# Mutating a nanobody against a DUF1292 protein

The target is a DUF1292 domain-containing protein from Bacillales.

Target sequence: MNETYRETSGLTEAFGPDLILEDERGHEEHYRVVTEMEIDQQHYAVLRLHGDPDEEAFLFRVVPDGDGFIVEDVEDDDEWERAAEVYRQIVCRH

Starting nanobody, numbered sequentially: QVQLVESGGGLVQAGGSLRLSCAVSGRTVSSLSMGWFRQAPGKEREFVAGISAGRRLKYVADSAKGRFTISRDNAKNSVYLQMDSLKPEDTALYYCAARGGPENWLGVSPESYDYWGQGTQVTVSS

Predicted structure:
Amino acid sequence: MNETYRETSGLTEAFGPDLILEDERGHEEHYRVVTEMEIDQQHYAVLRLHGDPDEEAFLFRVVPDGDGFIVEDVEDDDEWERAAEVYRQIVCRH
Amino acid sequence: QVQLVESGGGLVQAGGSLRLSCAVSGRTVSSLSMGWFRQAPGKEREFVAGISAGRRLKYVADSAKGRFTISRDNAKNSVYLQMDSLKPEDTALYYCAARGGPENWLGVSPESYDYWGQGTQVTVSS
Repeated sequence: MNETYRETSGLTEAFGPDLILEDERGHEEHYRVVTEMEIDQQHYAVLRLHGDPDEEAFLFRVVPDGDGFIVEDVEDDDEWERAAEVYRQIVCRH
Repeated sequence: QVQLVESGGGLVQAGGSLRLSCAVSGRTVSSLSMGWFRQAPGKEREFVAGISAGRRLKYVADSAKGRFTISRDNAKNSVYLQMDSLKPEDTALYYCAARGGPENWLGVSPESYDYWGQGTQVTVSS
């Protein structure tokens, strides 16, 4: 293991595991937070489309801001791959 | 100056539906993170549902999941709360709240919101 990480639950404890993304046309995609993790003091959440276990996971950076959170895309490929590898290790242990 | 005006409250029987509206002036609604809160007599103000600025990330309190839906209409500069399968426990003064930024912000604490409406009463009878 080359990365220090821990599983977390801040987003899920605050809002529950369900998030909905609505597009400009009003179509709703229902996601579930399946994993939260902290890597080098950065918080991440992994979401999957609800009801489709074969869908690719979505990885977001979660940044505390006051009593709430900012949900950001992870656009840097190296950051994304580091977080994705930690997620795969977590899934492997379960 | 950002102003929020709620409407659509009223008296409804248990099992019924209401749609609350929040008209926003002073800023484009898509630039605001919006939330609905409620307060029953003698209780603290509690989060009901939210929708983020920018990206339309929506989230609903456990007590309202499956029953309440938040939506945003940019053309009318408004936010709505569709309330279905209403219960007497939903009786409260409902407030629309807004925070000016940043985009994609989610929050459930009343203290994190900058702008508030005067509230609209929802009363659900048995």

All structures and outcomes here are computed predictions, judged by interface scores without experimental measurement.

## N104V/L106M

Q: In the binder's CDR3, N104 and L106 form backbone hydrogen bonds with target V71 and F69, respectively, and L106 rests against target F15 and V71. How do valine and methionine compare?

A: The candidate is superior by the score and becomes the current lead. Those contacts persist, and V104 now also packs against target V71. Extra nonpolar contact beside the paired backbones probably helps, though neither mutation is tested alone.

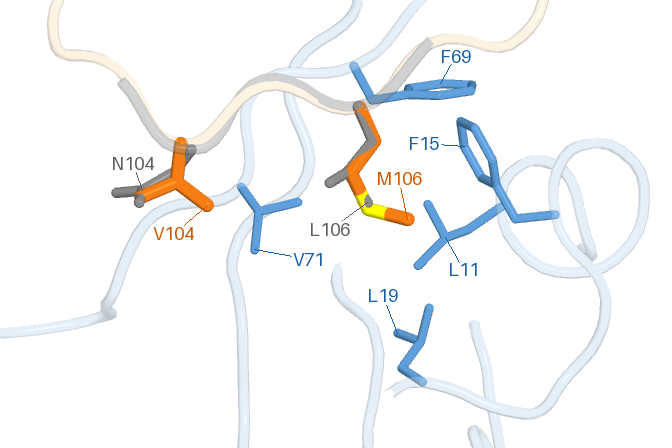
L106M and N104V, with old side chains gray and new ones orange, beside target L11, F15, L19, F69 and V71 in blue. Throughout, dashed lines are the polar contacts of just the one model drawn; the description keeps to bonds found in a majority of the models.

## W105L/V108M

Q: Binder W105 touches target D65, G68 and F69 and hydrogen-bonds to the D65 backbone, while V108 touches target F15. What do leucine and methionine do here?

A: By the score, this pair is far inferior. No reliable binding arrangement emerges, so contacts cannot explain it. Leucine may substitute poorly for a flat ring.

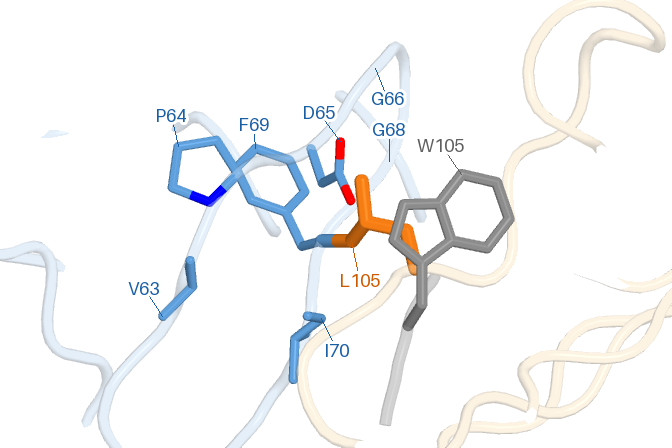
W105L near target D65, G68, F69 and I70.

## R55L/V108I

Q: In CDR2, binder R55 lies against target L21 and F60 and forms a salt bridge with D73. Binder V108 meets target F15. What follows from leucine and isoleucine?

A: The result is inferior by the score. I108 still meets target F15, but L55 has no steady contact, which makes position 55 the likelier cause.

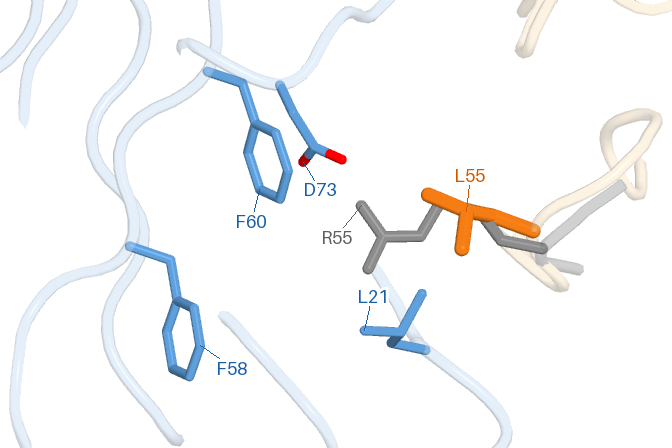
R55L near target L21, F58, F60 and D73.

## W105Y/M106L

Q: Binder W105, against target D65, G68 and F69, becomes tyrosine. M106, against target F15 and V71, returns to leucine. How does this candidate fare?

A: It is far inferior by the score and cannot be placed confidently on the target. Both mutations are conservative, and no contacts are available to explain the drop.

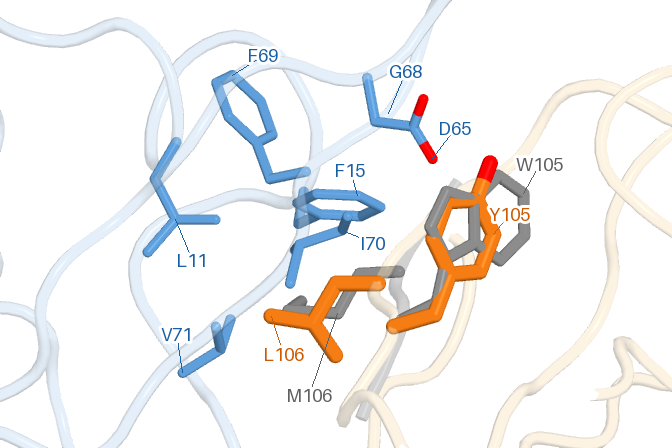
M106L and W105Y near target F15, D65, G68, F69 and V71.

## K58R/S109R

Q: Binder K58 pairs its backbone with target I20 and forms salt bridges with E22 and E28. Binder S109 touches target D67. Do two arginines suit these acidic surroundings?

A: The score rates them far inferior, and the binding mode becomes uncertain. Complementary charge is apparently insufficient, perhaps because arginine's bulky tip fits poorly at one site or both.

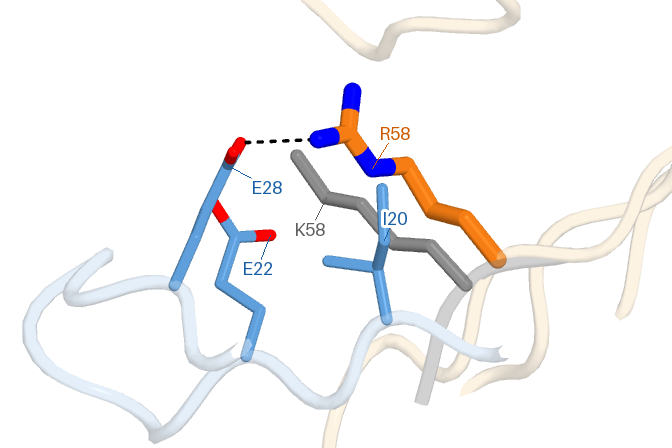
K58R near target I20, E22 and E28.

## R55Y/R56W/L57M/S112G

Q: Binder R55 and R56 form salt bridges with target D73 and E22, respectively. L57 touches target L19, L21 and V71, and S112 grazes target D67 and G68. What happens with tyrosine, tryptophan, methionine and glycine?

A: Superior by the score, this candidate becomes the current lead. Y55 packs against target L21, F58, F60 and D73, hydrogen-bonding to D73 and, through its backbone, to E22. W56 spans target E22, D23 and E24, M57 touches target L21, F60 and V71, and G112 makes no steady contact. Binder framework residue R72 gains a salt bridge with target E22.

Broader packing plausibly outweighs the two lost salt bridges and some lost CDR3 contacts, but no single mutation can be credited.

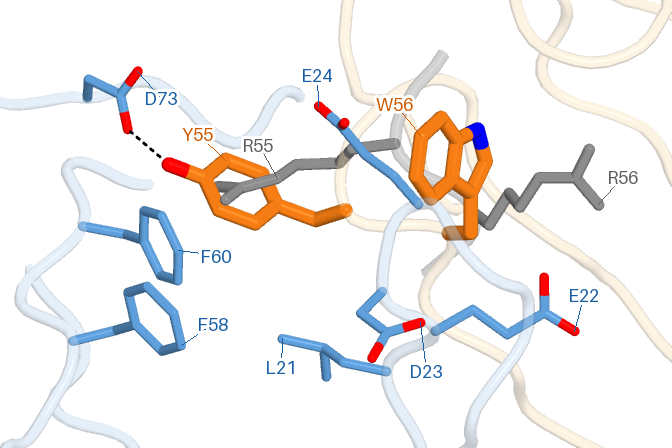
R56W and R55Y near target L21, E22, D23, E24, F58, F60 and D73.

## Y55H/K58I

Q: Binder Y55 covers target L21, F58, F60 and D73, while K58 pairs its charge with target E22 and E28. How do histidine and isoleucine compare?

A: They are inferior by the score. H55 keeps only target F60 and the D73 hydrogen bond. I58 holds target I20 but cannot form salt bridges. Reduced packing and lost charge pairing may both contribute.

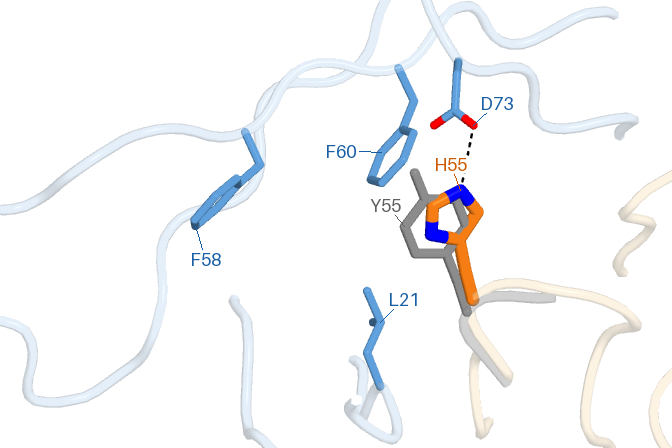
Y55H near target L21, F58, F60 and D73.

## Y59K/S109P

Q: Binder Y59 leans on target F15, and S109 hydrogen-bonds to target D67. What is the effect of lysine and proline?

A: This candidate is far inferior by the score, with no dependable model of the complex. Lysine removes an aromatic partner for target F15, while proline removes a hydrogen-bond donor and constrains the loop. Either could be responsible.

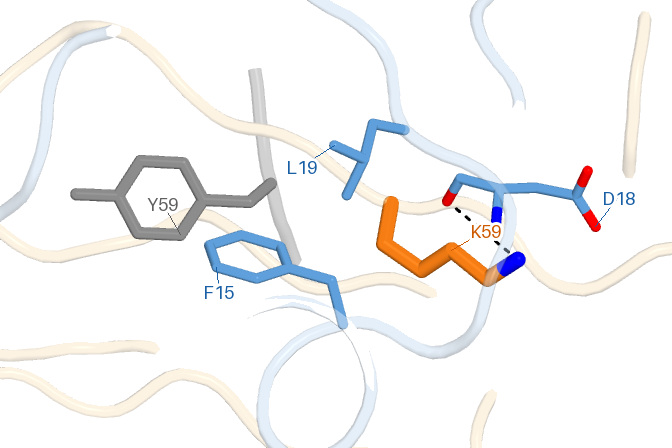
Y59K near target F15, D18 and L19.

## Y55L/E103I

Q: Binder Y55, against target L21, F58, F60 and D73, becomes leucine. E103, touching target I70 near the like charge of D65, becomes isoleucine. What results?

A: By the score, the candidate is far inferior, and its placement is unresolved. Leucine at 55 has now appeared in two inferior candidates, suggesting that it suits this site poorly, although E103I may share the blame.

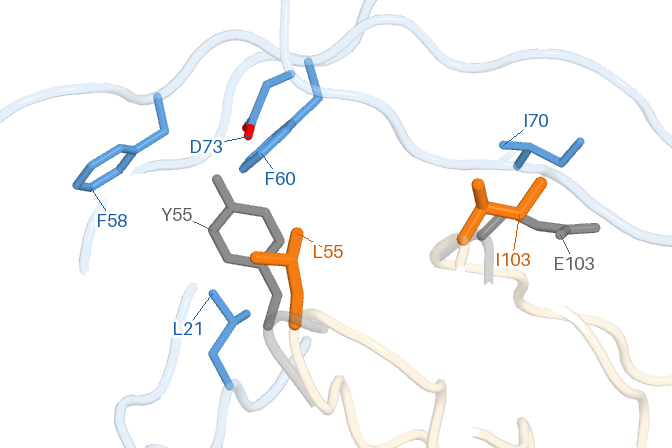
Y55L and E103I near target L21, F58, F60, I70 and D73.

## W56I/M57Y

Q: Binder W56 lies along target E22 to E24, and M57 contacts target L21, F60 and V71. What if they become isoleucine and tyrosine?

A: The pair is far inferior by the score. I56 touches only target E22, and Y57 misses target F60. Binder Y55 also loses target F58 and F60, and binder R72 loses its salt bridge. A rigid ring at 57 may displace its neighbours.

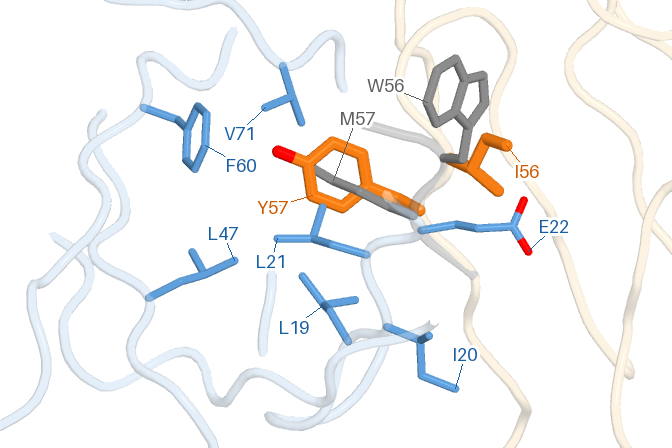
M57Y and W56I near target L21, E22, F60 and V71.

## R99K/E103W

Q: Binder R99 forms a salt bridge with target D65, and E103 sits near that same acid while touching target I70. How do lysine and tryptophan fare?

A: They prove inferior by the score. K99 keeps the salt bridge, W103 still touches target I70, and binder W105 and M106 gain contacts. The contacts do not explain this outcome.

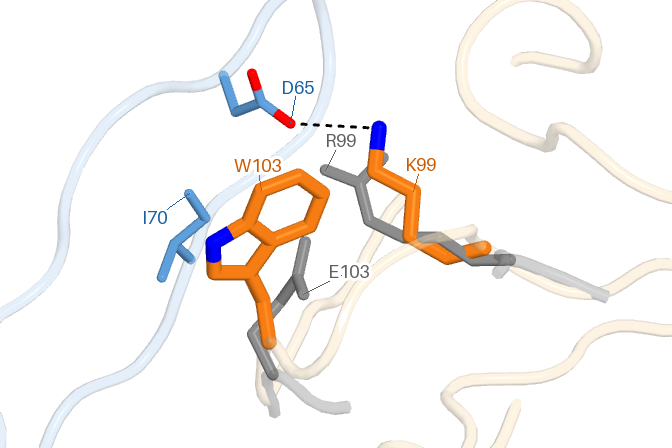
E103W and R99K near target D65 and I70.

## W56P/R99Y

Q: Binder W56 covers target E22 to E24 and bonds to the E22 backbone, while R99 pairs with target D65. What do proline and tyrosine change?

A: The candidate is about level by the score, so the current lead stays. P56 touches target E22 without the backbone bond, and Y99 hydrogen-bonds to target D65. Binder Y55 and R72 lose contacts, while binder K65, W105 and M106 gain some, including a salt bridge from K65 to target D18. These shifts may cancel out.

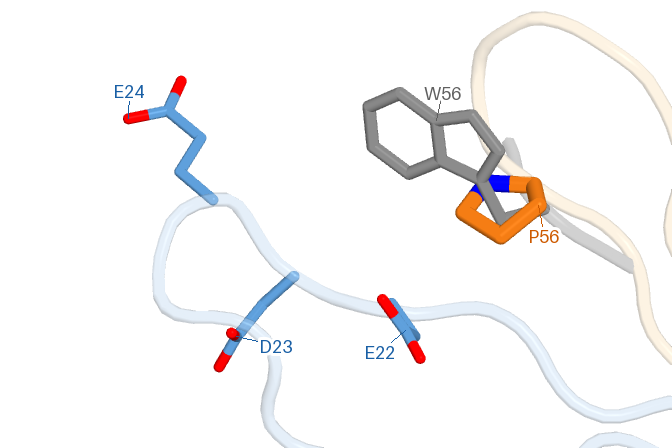
W56P near target E22, D23 and E24.

## Y55F/K58T/V104I/S109G

Q: Binder Y55 hydrogen-bonds to target D73, K58 pairs with target E22 and E28, V104 rests on target V71, and S109 bonds to target D67. What comes of phenylalanine, threonine, isoleucine and glycine?

A: The combination is far inferior by the score and yields no trustworthy arrangement. Removing three polar partners of target acids is a plausible cause, but the four effects cannot be separated.

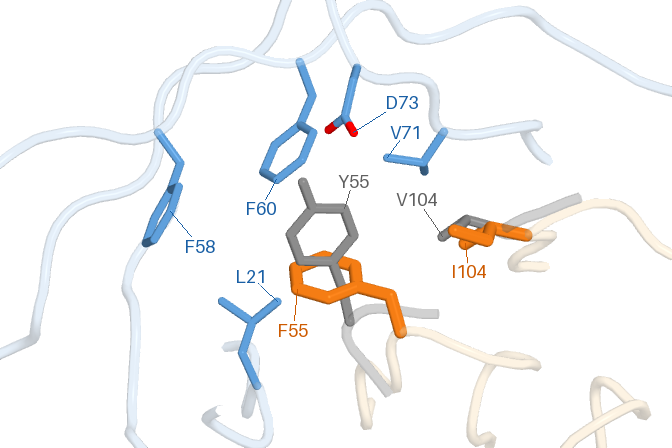
Y55F and V104I near target L21, F58, F60, V71 and D73.

## W56H/V104L

Q: Binder W56 spans target E22 to E24, and V104 meets target V71 through packing and a backbone bond. How do histidine and leucine compare?

A: By the score they are far inferior, and the modelled complex is too uncertain to read. Since a candidate with proline at 56 held level, suspicion falls partly on leucine, which lacks valine's strand-favoring branching. Histidine is not ruled out.

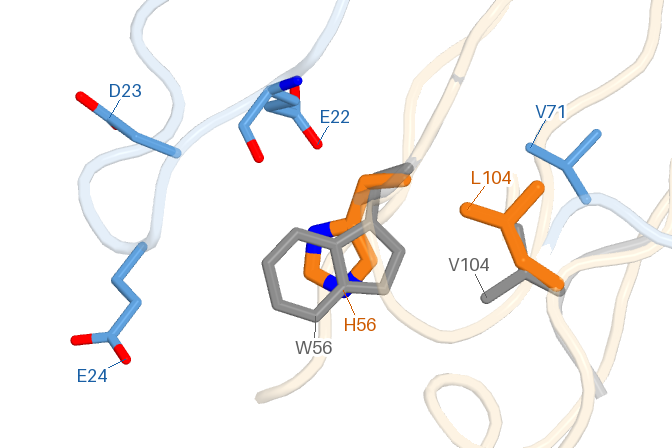
W56H and V104L near target E22, D23, E24 and V71.

## W105Y/V108T

Q: Binder W105 now hydrogen-bonds to target D65 and touches G68, F69 and I70. Binder V108 meets target F15. What happens with tyrosine and threonine?

A: This candidate is superior by the score and becomes the current lead. Y105 lies against target D65 and G68, while T108 only brushes target F15. These sparser contacts do not explain the gain. W105Y appeared earlier in a far inferior candidate, so the accompanying mutation or the surrounding sequence seems to matter.

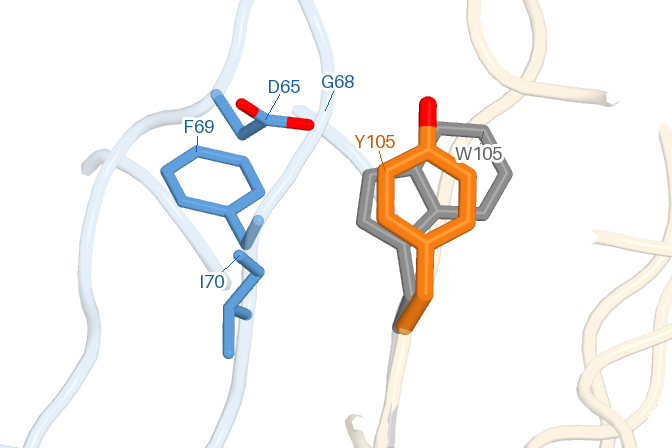
W105Y near target D65, G68, F69 and I70.

## Y55R/W56R

Q: Binder Y55 contacts target L21, F58, F60 and D73, and W56 covers target E22 to E24. What if both return to arginine?

A: The reversion is far inferior by the score. R55 and R56 restore salt bridges with target D73 and E22, but do not pack against target L21, D23 or E24, and binder R72 loses its salt bridge. The aromatic pair seems to offer more here than two positive charges.

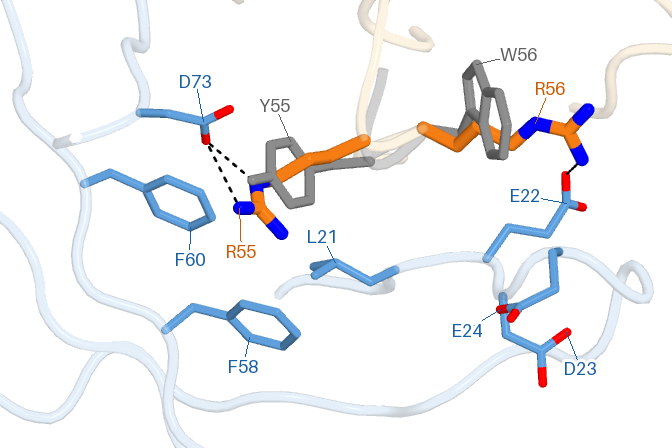
W56R and Y55R near target L21, E22, D23, E24, F58, F60 and D73.

## R55Y/R56W/L57M/N104V/W105Y/L106M/V108T/S112G

The best design carries these mutations. It is far superior to the start by the score, and its interface is predicted with confidence.

Final sequence: QVQLVESGGGLVQAGGSLRLSCAVSGRTVSSLSMGWFRQAPGKEREFVAGISAGYWMKYVADSAKGRFTISRDNAKNSVYLQMDSLKPEDTALYYCAARGGPEVYMGTSPEGYDYWGQGTQVTVSS

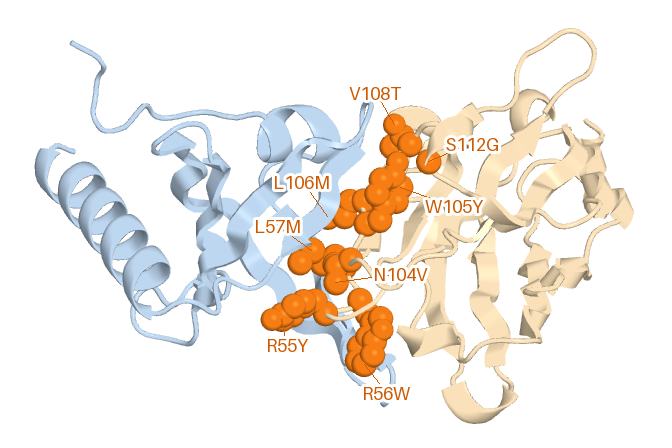
The whole final complex, with the target pale blue, the binder pale orange and side chains that differ from the start as orange spheres.

The predictions favor a binder that pairs its backbone with the target's strands in two places: binder 56 and 58 with target E22 and I20, and binder 104 and 106 with target V71 and F69.

In CDR2, they favor tyrosine at 55, whose ring covers target L21, F58 and F60 and whose hydroxyl can bond to D73. Alongside it go tryptophan at 56 (though proline held level with R99Y), flexible methionine at 57, lysine at 58 for target E22 and E28, and tyrosine at 59 for target F15. In CDR3, they favor a polar partner for target D65 at 99, compact valine at 104, an aromatic ring at 105 and methionine at 106.

They disfavor leucine at 55, paired arginines at 55 and 56, and the tested combinations that put a ring at 57, enlarge valine 104, or replace binder K58, Y59, E103 or S109. Because mutations always came in groups, each single-position preference remains an inference.